The target was a DUF861 domain-containing protein from Actinomycetes, possibly a single domain of it.

Target sequence: MIELSVATEDLSLPEDYPLENVLYGTPAAKVQWLRTSTQGEGQLYVGVFTCEPCGVEDELLGDESVYMLEGRMTVEVIGGESVSLGAGDMASFPKGTKTVVHVHEPIKKFFVISG

Starting nanobody (VHH), numbered sequentially along the chain: QVQLVESGGGLVQAGGSLRLSCAVSGRTSPIAVFGWFRQAPGKEREFVAGIKVDDDSTYVADSAKGRFTISRDNAKNSVYLQMDSLKPEDTALYYCAARPPFRSRNVDNAKVYVYWGQGTQVTVSS

All structures and effects on binding were computed predictions, and none was measured.

In trial 1, the predicted interface after N109M+V112T was less stable than that of the starting design. Both CDR3 residues had engaged target E20, N109 through a hydrogen bond and V112 through packing. Methionine cannot replace the amide's hydrogen bond, which may have mattered, but the variant could not be placed reliably on the target.

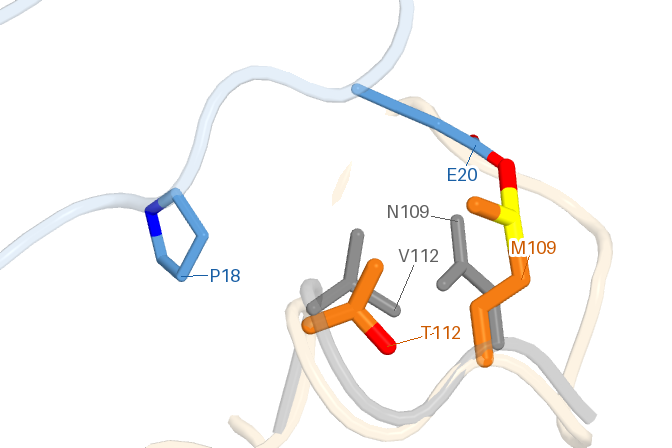
N109M+V112T near target P18 and E20, with old side chains in gray, new ones in orange and target residues in blue. These views use one predicted model apiece and draw its polar contacts as dashes; a bond that most other predictions lack is treated as absent in the text.

As far as predicted binding went, P100A+P101S in trial 2 was detrimental. In the starting CDR3, P100 only grazed target W33, whereas P101 lay against target W33 and Y45 and made a backbone hydrogen bond to target Y17. No dependable binding mode emerged, perhaps because removing both prolines loosened the loop and reduced its contact with these rings.

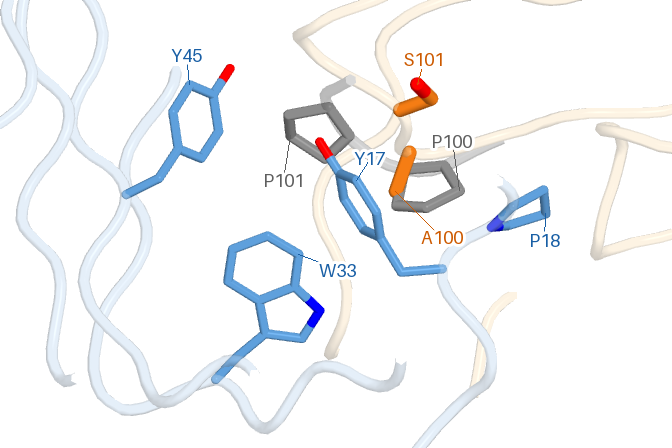
P100A+P101S with target Y17, P18, W33 and Y45.

Under P100Q+V114A in trial 3, modelled binding was improved, and this variant became the running best. Unlike the proline, Q100 hydrogen-bonded to the backbone of target D16 and packed against target Y17 and W33, while A114 kept the contact with target P18. Binder F102 also moved from target Y17 and P18 to Y45, L61 and G62. Glutamine's reach and polar tip offer a likely explanation, although neither change was tested alone.

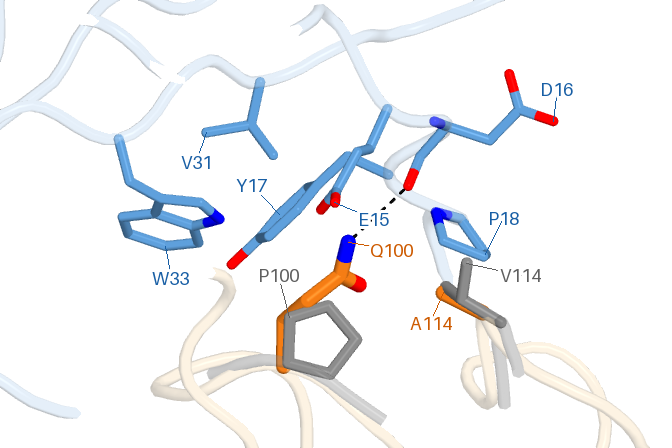
P100Q+V114A with target E15, D16, Y17, P18, V31 and W33.

With N109R+Y113L in trial 4, the nanobody was expected to bind much less strongly than the running best. Binder N109 had hydrogen-bonded to target E20, and Y113 had only brushed target P18. The variant had no reliable placement. Arginine might seem suited to a glutamate, but this result and trial 1 would both fit a site with little room for long side chains.

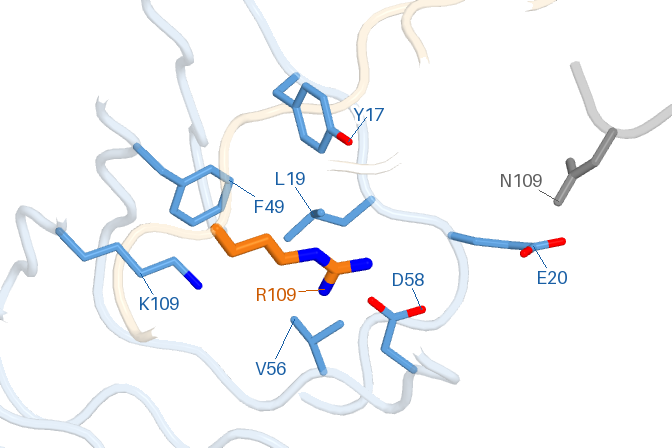
Binder N109R, laid onto the earlier design's pose, with target residues including Y17, E20, D58 and K109.

The modelled interface after R105K+V112Y in trial 5 was far less stable. Binder R105 had formed a salt bridge with target E59 and rested on target L61, while V112 lay against target E20. Lysine keeps the charge but lacks arginine's broad, flat end, and tyrosine may have crowded the E20 loop. The complex was too uncertain to distinguish these possibilities.

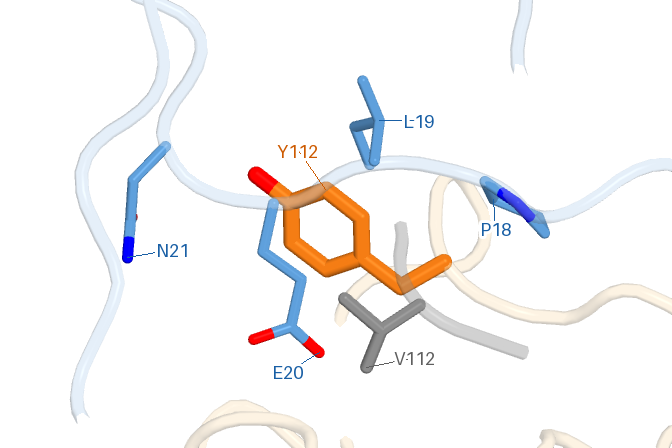
V112Y beside target P18, L19, E20 and N21.

For predicted binding, F102Y in trial 6 was about neutral, and it was not carried forward. Binder F102 had contacted target Y45, L61, G62 and I113. The tyrosine lay against target L60, L61 and I113 and hydrogen-bonded to target E64 and, through its own backbone, Y17. These gains may have been offset by lost packing of binder P30 on target Y45 and binder Q100 on target W33.

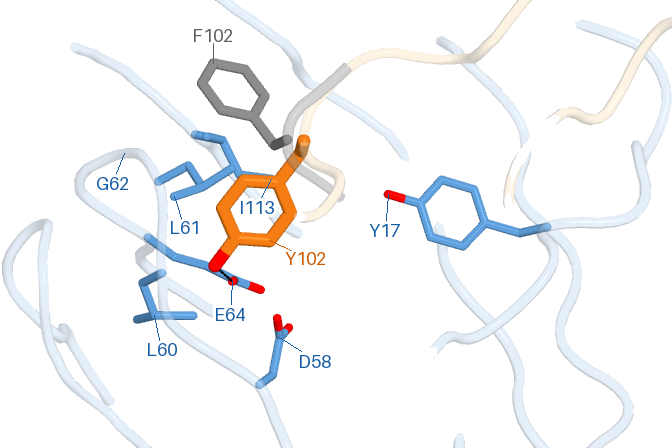
F102Y among target Y17, L60, L61, G62, E64 and I113.

Computed binding under P101G+S104A in trial 7 was severely impaired. Binder P101 had contacted target Y17 and Y45, and S104 had hydrogen-bonded to target E20. Glycine removes the rigid ring and alanine the hydroxyl, so either could explain why no credible bound arrangement was found.

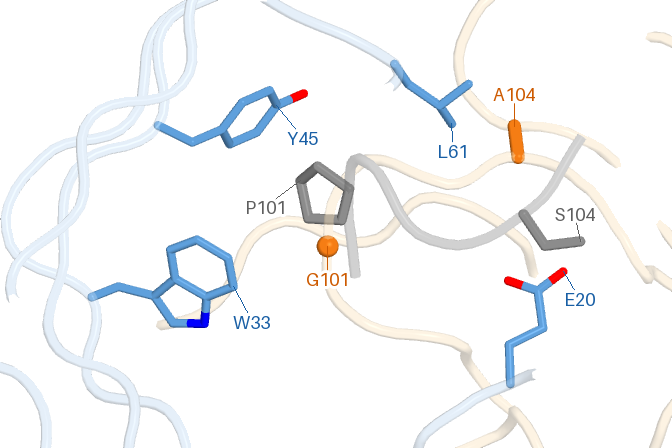
P101G+S104A with target E20, W33, Y45 and L61.

Changed by S29T+P30T in trial 8, the nanobody was predicted to bind more strongly and became the running best. In CDR1, position 29 exchanged a hydrogen bond to target E15 for a hydrogen bond and packing with target T36. T30 still touched target W33 and T36 but not Y45, and binder R27 gained its own hydrogen bond to T36. Together, the changes seemed to anchor CDR1 on this small polar loop residue.

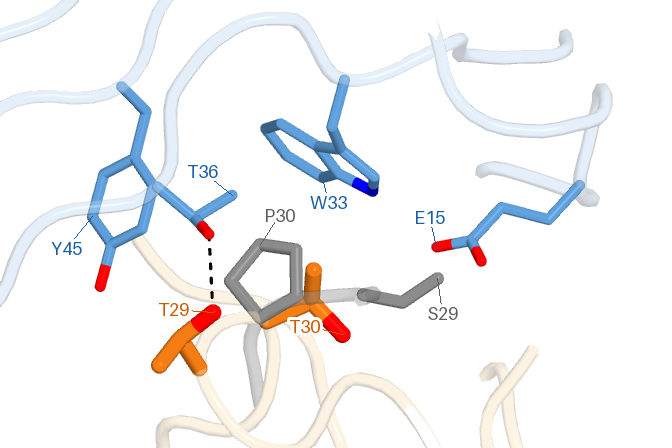
S29T+P30T with target E15, W33, T36 and Y45.

After R103Q in trial 9, the predicted interface was more stable, and the change was kept. By this stage, binder R103 lay against target Y17 and L19 and hydrogen-bonded to the backbone of target P18. Glutamine retained the backbone bond and the Y17 packing and added a hydrogen bond to Y17, suggesting that a shorter, neutral polar group suited this loop.

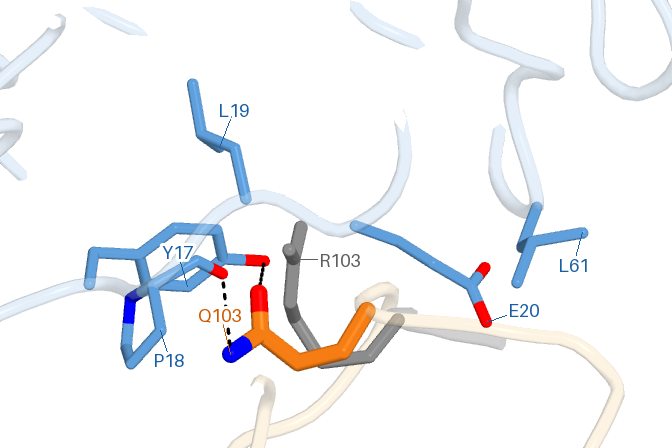
R103Q with target Y17, P18, L19, E20 and L61.

In terms of modelled binding, T30S+F102W in trial 10 was strongly detrimental. Binder S30 still touched target W33, and W102 met the same target residues as phenylalanine had: Y45, L61, G62 and I113. The contacts did not explain the loss, although the larger indole may have fitted poorly.

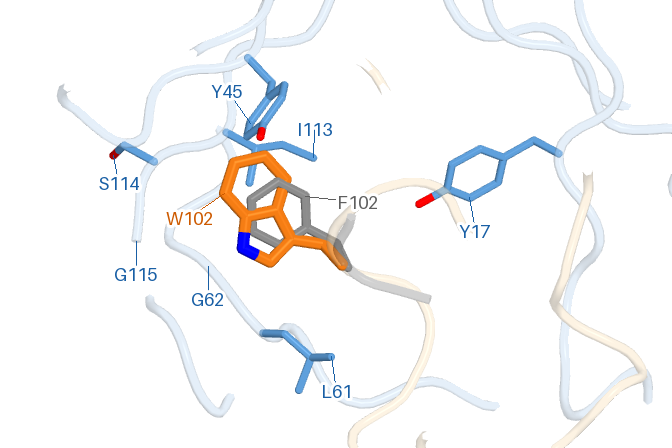
F102W among target Y45, L61, G62, I113 and G115.

Predicted binding under S104E+Y115L in trial 11 was impaired. Binder S104 had hydrogen-bonded to target E20, whereas glutamate put a negative charge beside it. L115 lost the tyrosine's hydrogen bond and packing with target E15, and binder Q103 lost its bond to target Y17. Charge repulsion was a plausible cause, but it was not isolated.

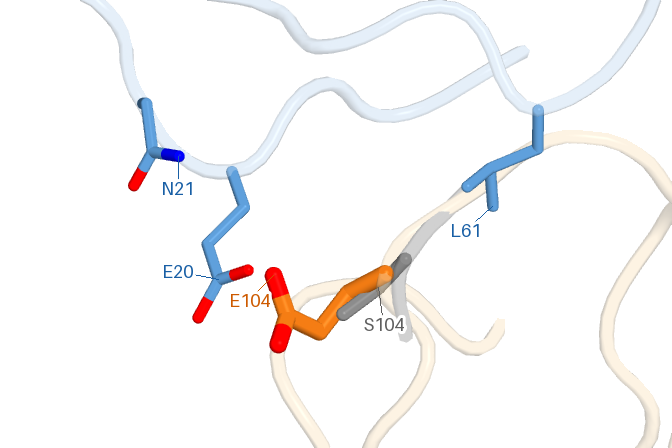
S104E beside target E20, N21 and L61.

With K111S+Y115R in trial 12, the nanobody was expected to bind about as strongly as the running best, which stayed in place. Binder position 111 gave up a hydrogen bond to the backbone of target E20, and position 115 no longer held target E15. New contacts, including hydrogen bonds from the binder T29 backbone to target T36 and from binder Q100 to target W33, may have compensated. Neither original side chain appeared indispensable.

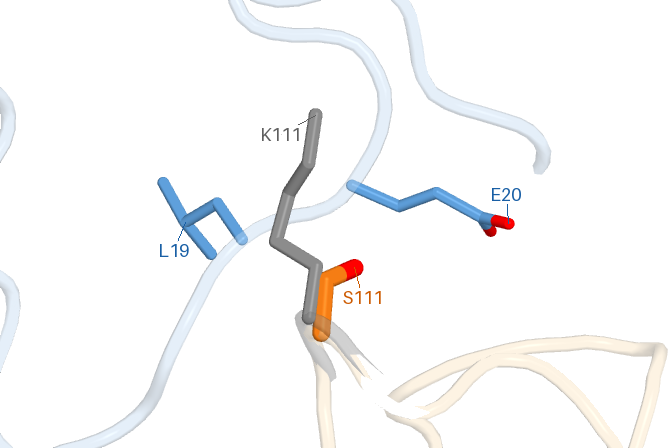
K111S beside target L19 and E20.

The computed interface after Q100F+S104R+V112I in trial 13 was far less stable. Binder F100 packed against target Y17, P18, V31 and W33 but lacked glutamine's hydrogen bonds to target E15 and the D16 backbone. R104 merely rested against target E20, where serine had made a hydrogen bond, and I112 touched E20 as valine had. Binder R105 also lost its hold on target E59 and L61. Added nonpolar contact apparently could not make up for the lost polar interactions.

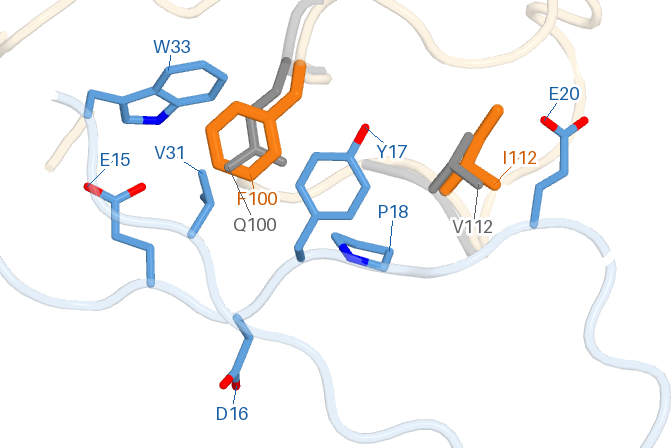
Q100F+V112I with target E15, D16, Y17, P18, E20, V31 and W33.

As far as predicted binding went, Q103M+K111T in trial 14 was detrimental. Binder M103 lay against target Y17 and P18 without glutamine's hydrogen bonds to them, and T111 lost lysine's bond to the backbone of target E20. Because losing that bond had been tolerated in trial 12, the nonpolar residue at 103 was the likelier cause.

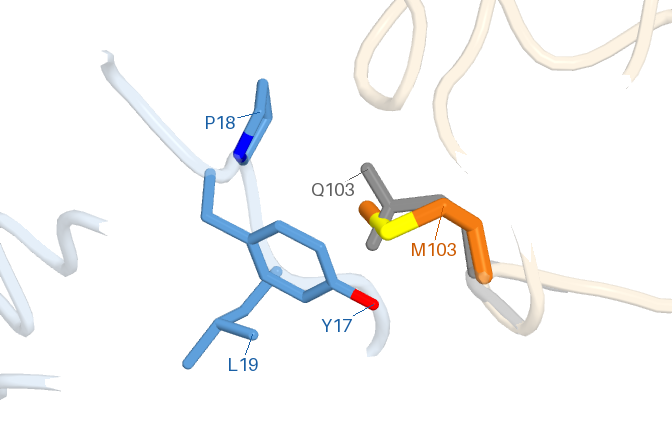
Q103M beside target Y17, P18 and L19.

Modelled binding under T29S+A32G in trial 15 was impaired. Binder S29 still hydrogen-bonded to target T36 but lacked threonine's packing there, and binder Q103 lost its bond to target Y17. Binder position 32 made no lasting target contact before or after. The missing methyl group at 29 or a more flexible CDR1 could have been responsible.

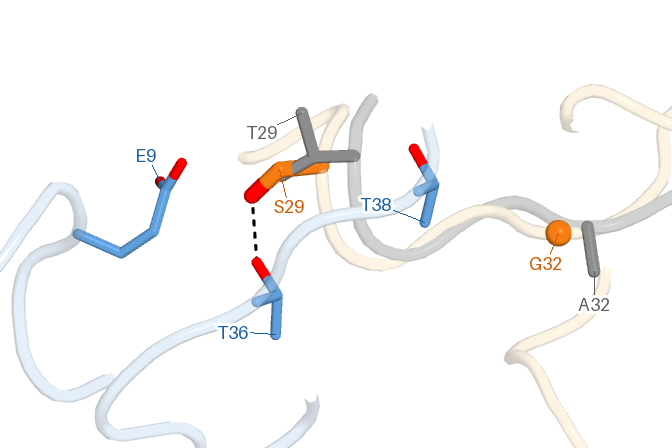
T29S+A32G with target E9, T36 and T38.

Changed by V33A+F102Y+Q103S in trial 16, the nanobody was predicted to bind more strongly and became the running best. Binder Y102 kept the packing against target Y45, L61, G62 and I113 and added a hydrogen bond to the backbone of target G115. S103 touched target Y17 without glutamine's hydrogen bonds, and binder position 33 made no steady contact in either form. Since F102Y alone had been neutral in an earlier background, the smaller residues or the intervening changes may have let the tyrosine settle differently.

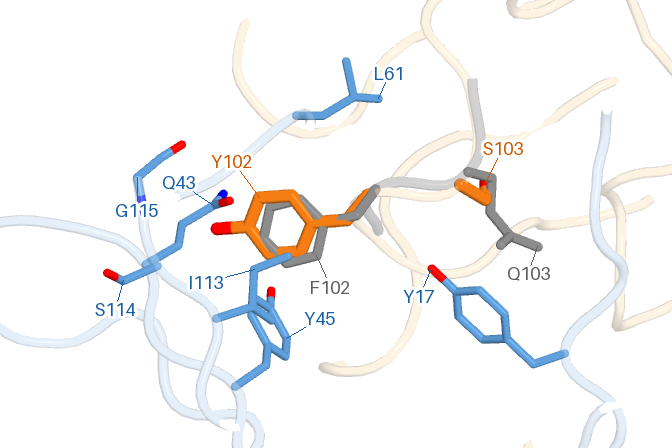
F102Y+Q103S with target Y17, Y45, L61, I113 and G115.

After Y102L in trial 17, the predicted interface was less stable, and the change was discarded. Leucine still reached target Y45 and I113, but lost target L61 and G62 and the hydrogen bond to the G115 backbone. Binder R27 also lost its bond to target T36. This single change suggested that a smaller aliphatic side chain could not span the site as the ring did.

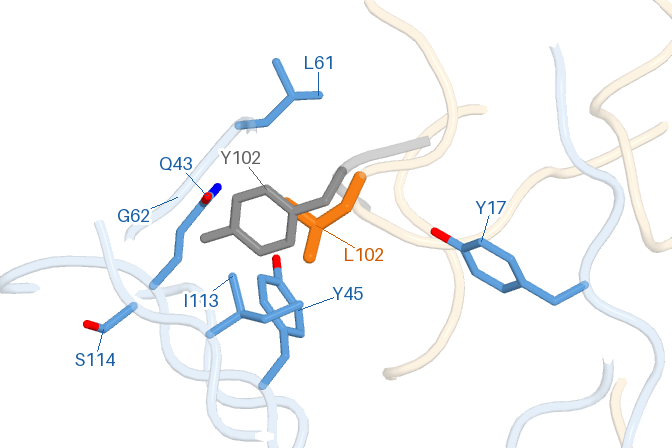
Y102L among target Y17, Y45, L61, G62 and I113.

The best design overall came from trial 16. It carried S29T+P30T+V33A+P100Q+F102Y+R103S+V114A, had a confidently modelled interface and was predicted to bind far better than the starting nanobody.

Final sequence: QVQLVESGGGLVQAGGSLRLSCAVSGRTTTIAAFGWFRQAPGKEREFVAGIKVDDDSTYVADSAKGRFTISRDNAKNSVYLQMDSLKPEDTALYYCAARQPYSSRNVDNAKVYAYWGQGTQVTVSS

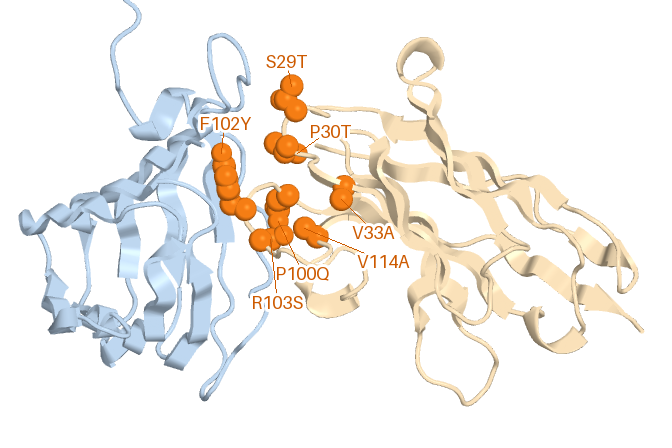
The whole final complex, with the target in pale blue, the binder in pale orange and side chains that differ from the start as orange spheres.

The predictions favored a binder whose CDR3 combined hydrogen bonds to the target's acidic E15–E20 loop with packing on the neighboring nonpolar surface. Glutamine at binder position 100 linked target E15 and D16 with Y17 and W33, and proline at 101 lay against target W33 and Y45. Position 102 was best served by a single aromatic ring spanning target Y45, L61, G62 and I113, with tyrosine also able to reach the G115 backbone. A neutral polar residue suited position 103, whether glutamine or, in the final combination, serine. Compact binder residues S104, N109 and V112 surrounded target E20, and binder R105 paired with target E59. In CDR1, R27 and T29 held target T36, while T30 rested on target W33.

The predictions disfavored leucine at binder position 102. They also went against variants with tryptophan at 102, phenylalanine at 100, methionine at 103, a charged residue at 104, a long side chain at 109, or a replacement for P101, R105 or V112, although each of these was tested only alongside other changes. In general, they favored keeping close polar contacts and avoiding extra bulk or negative charge near target E20.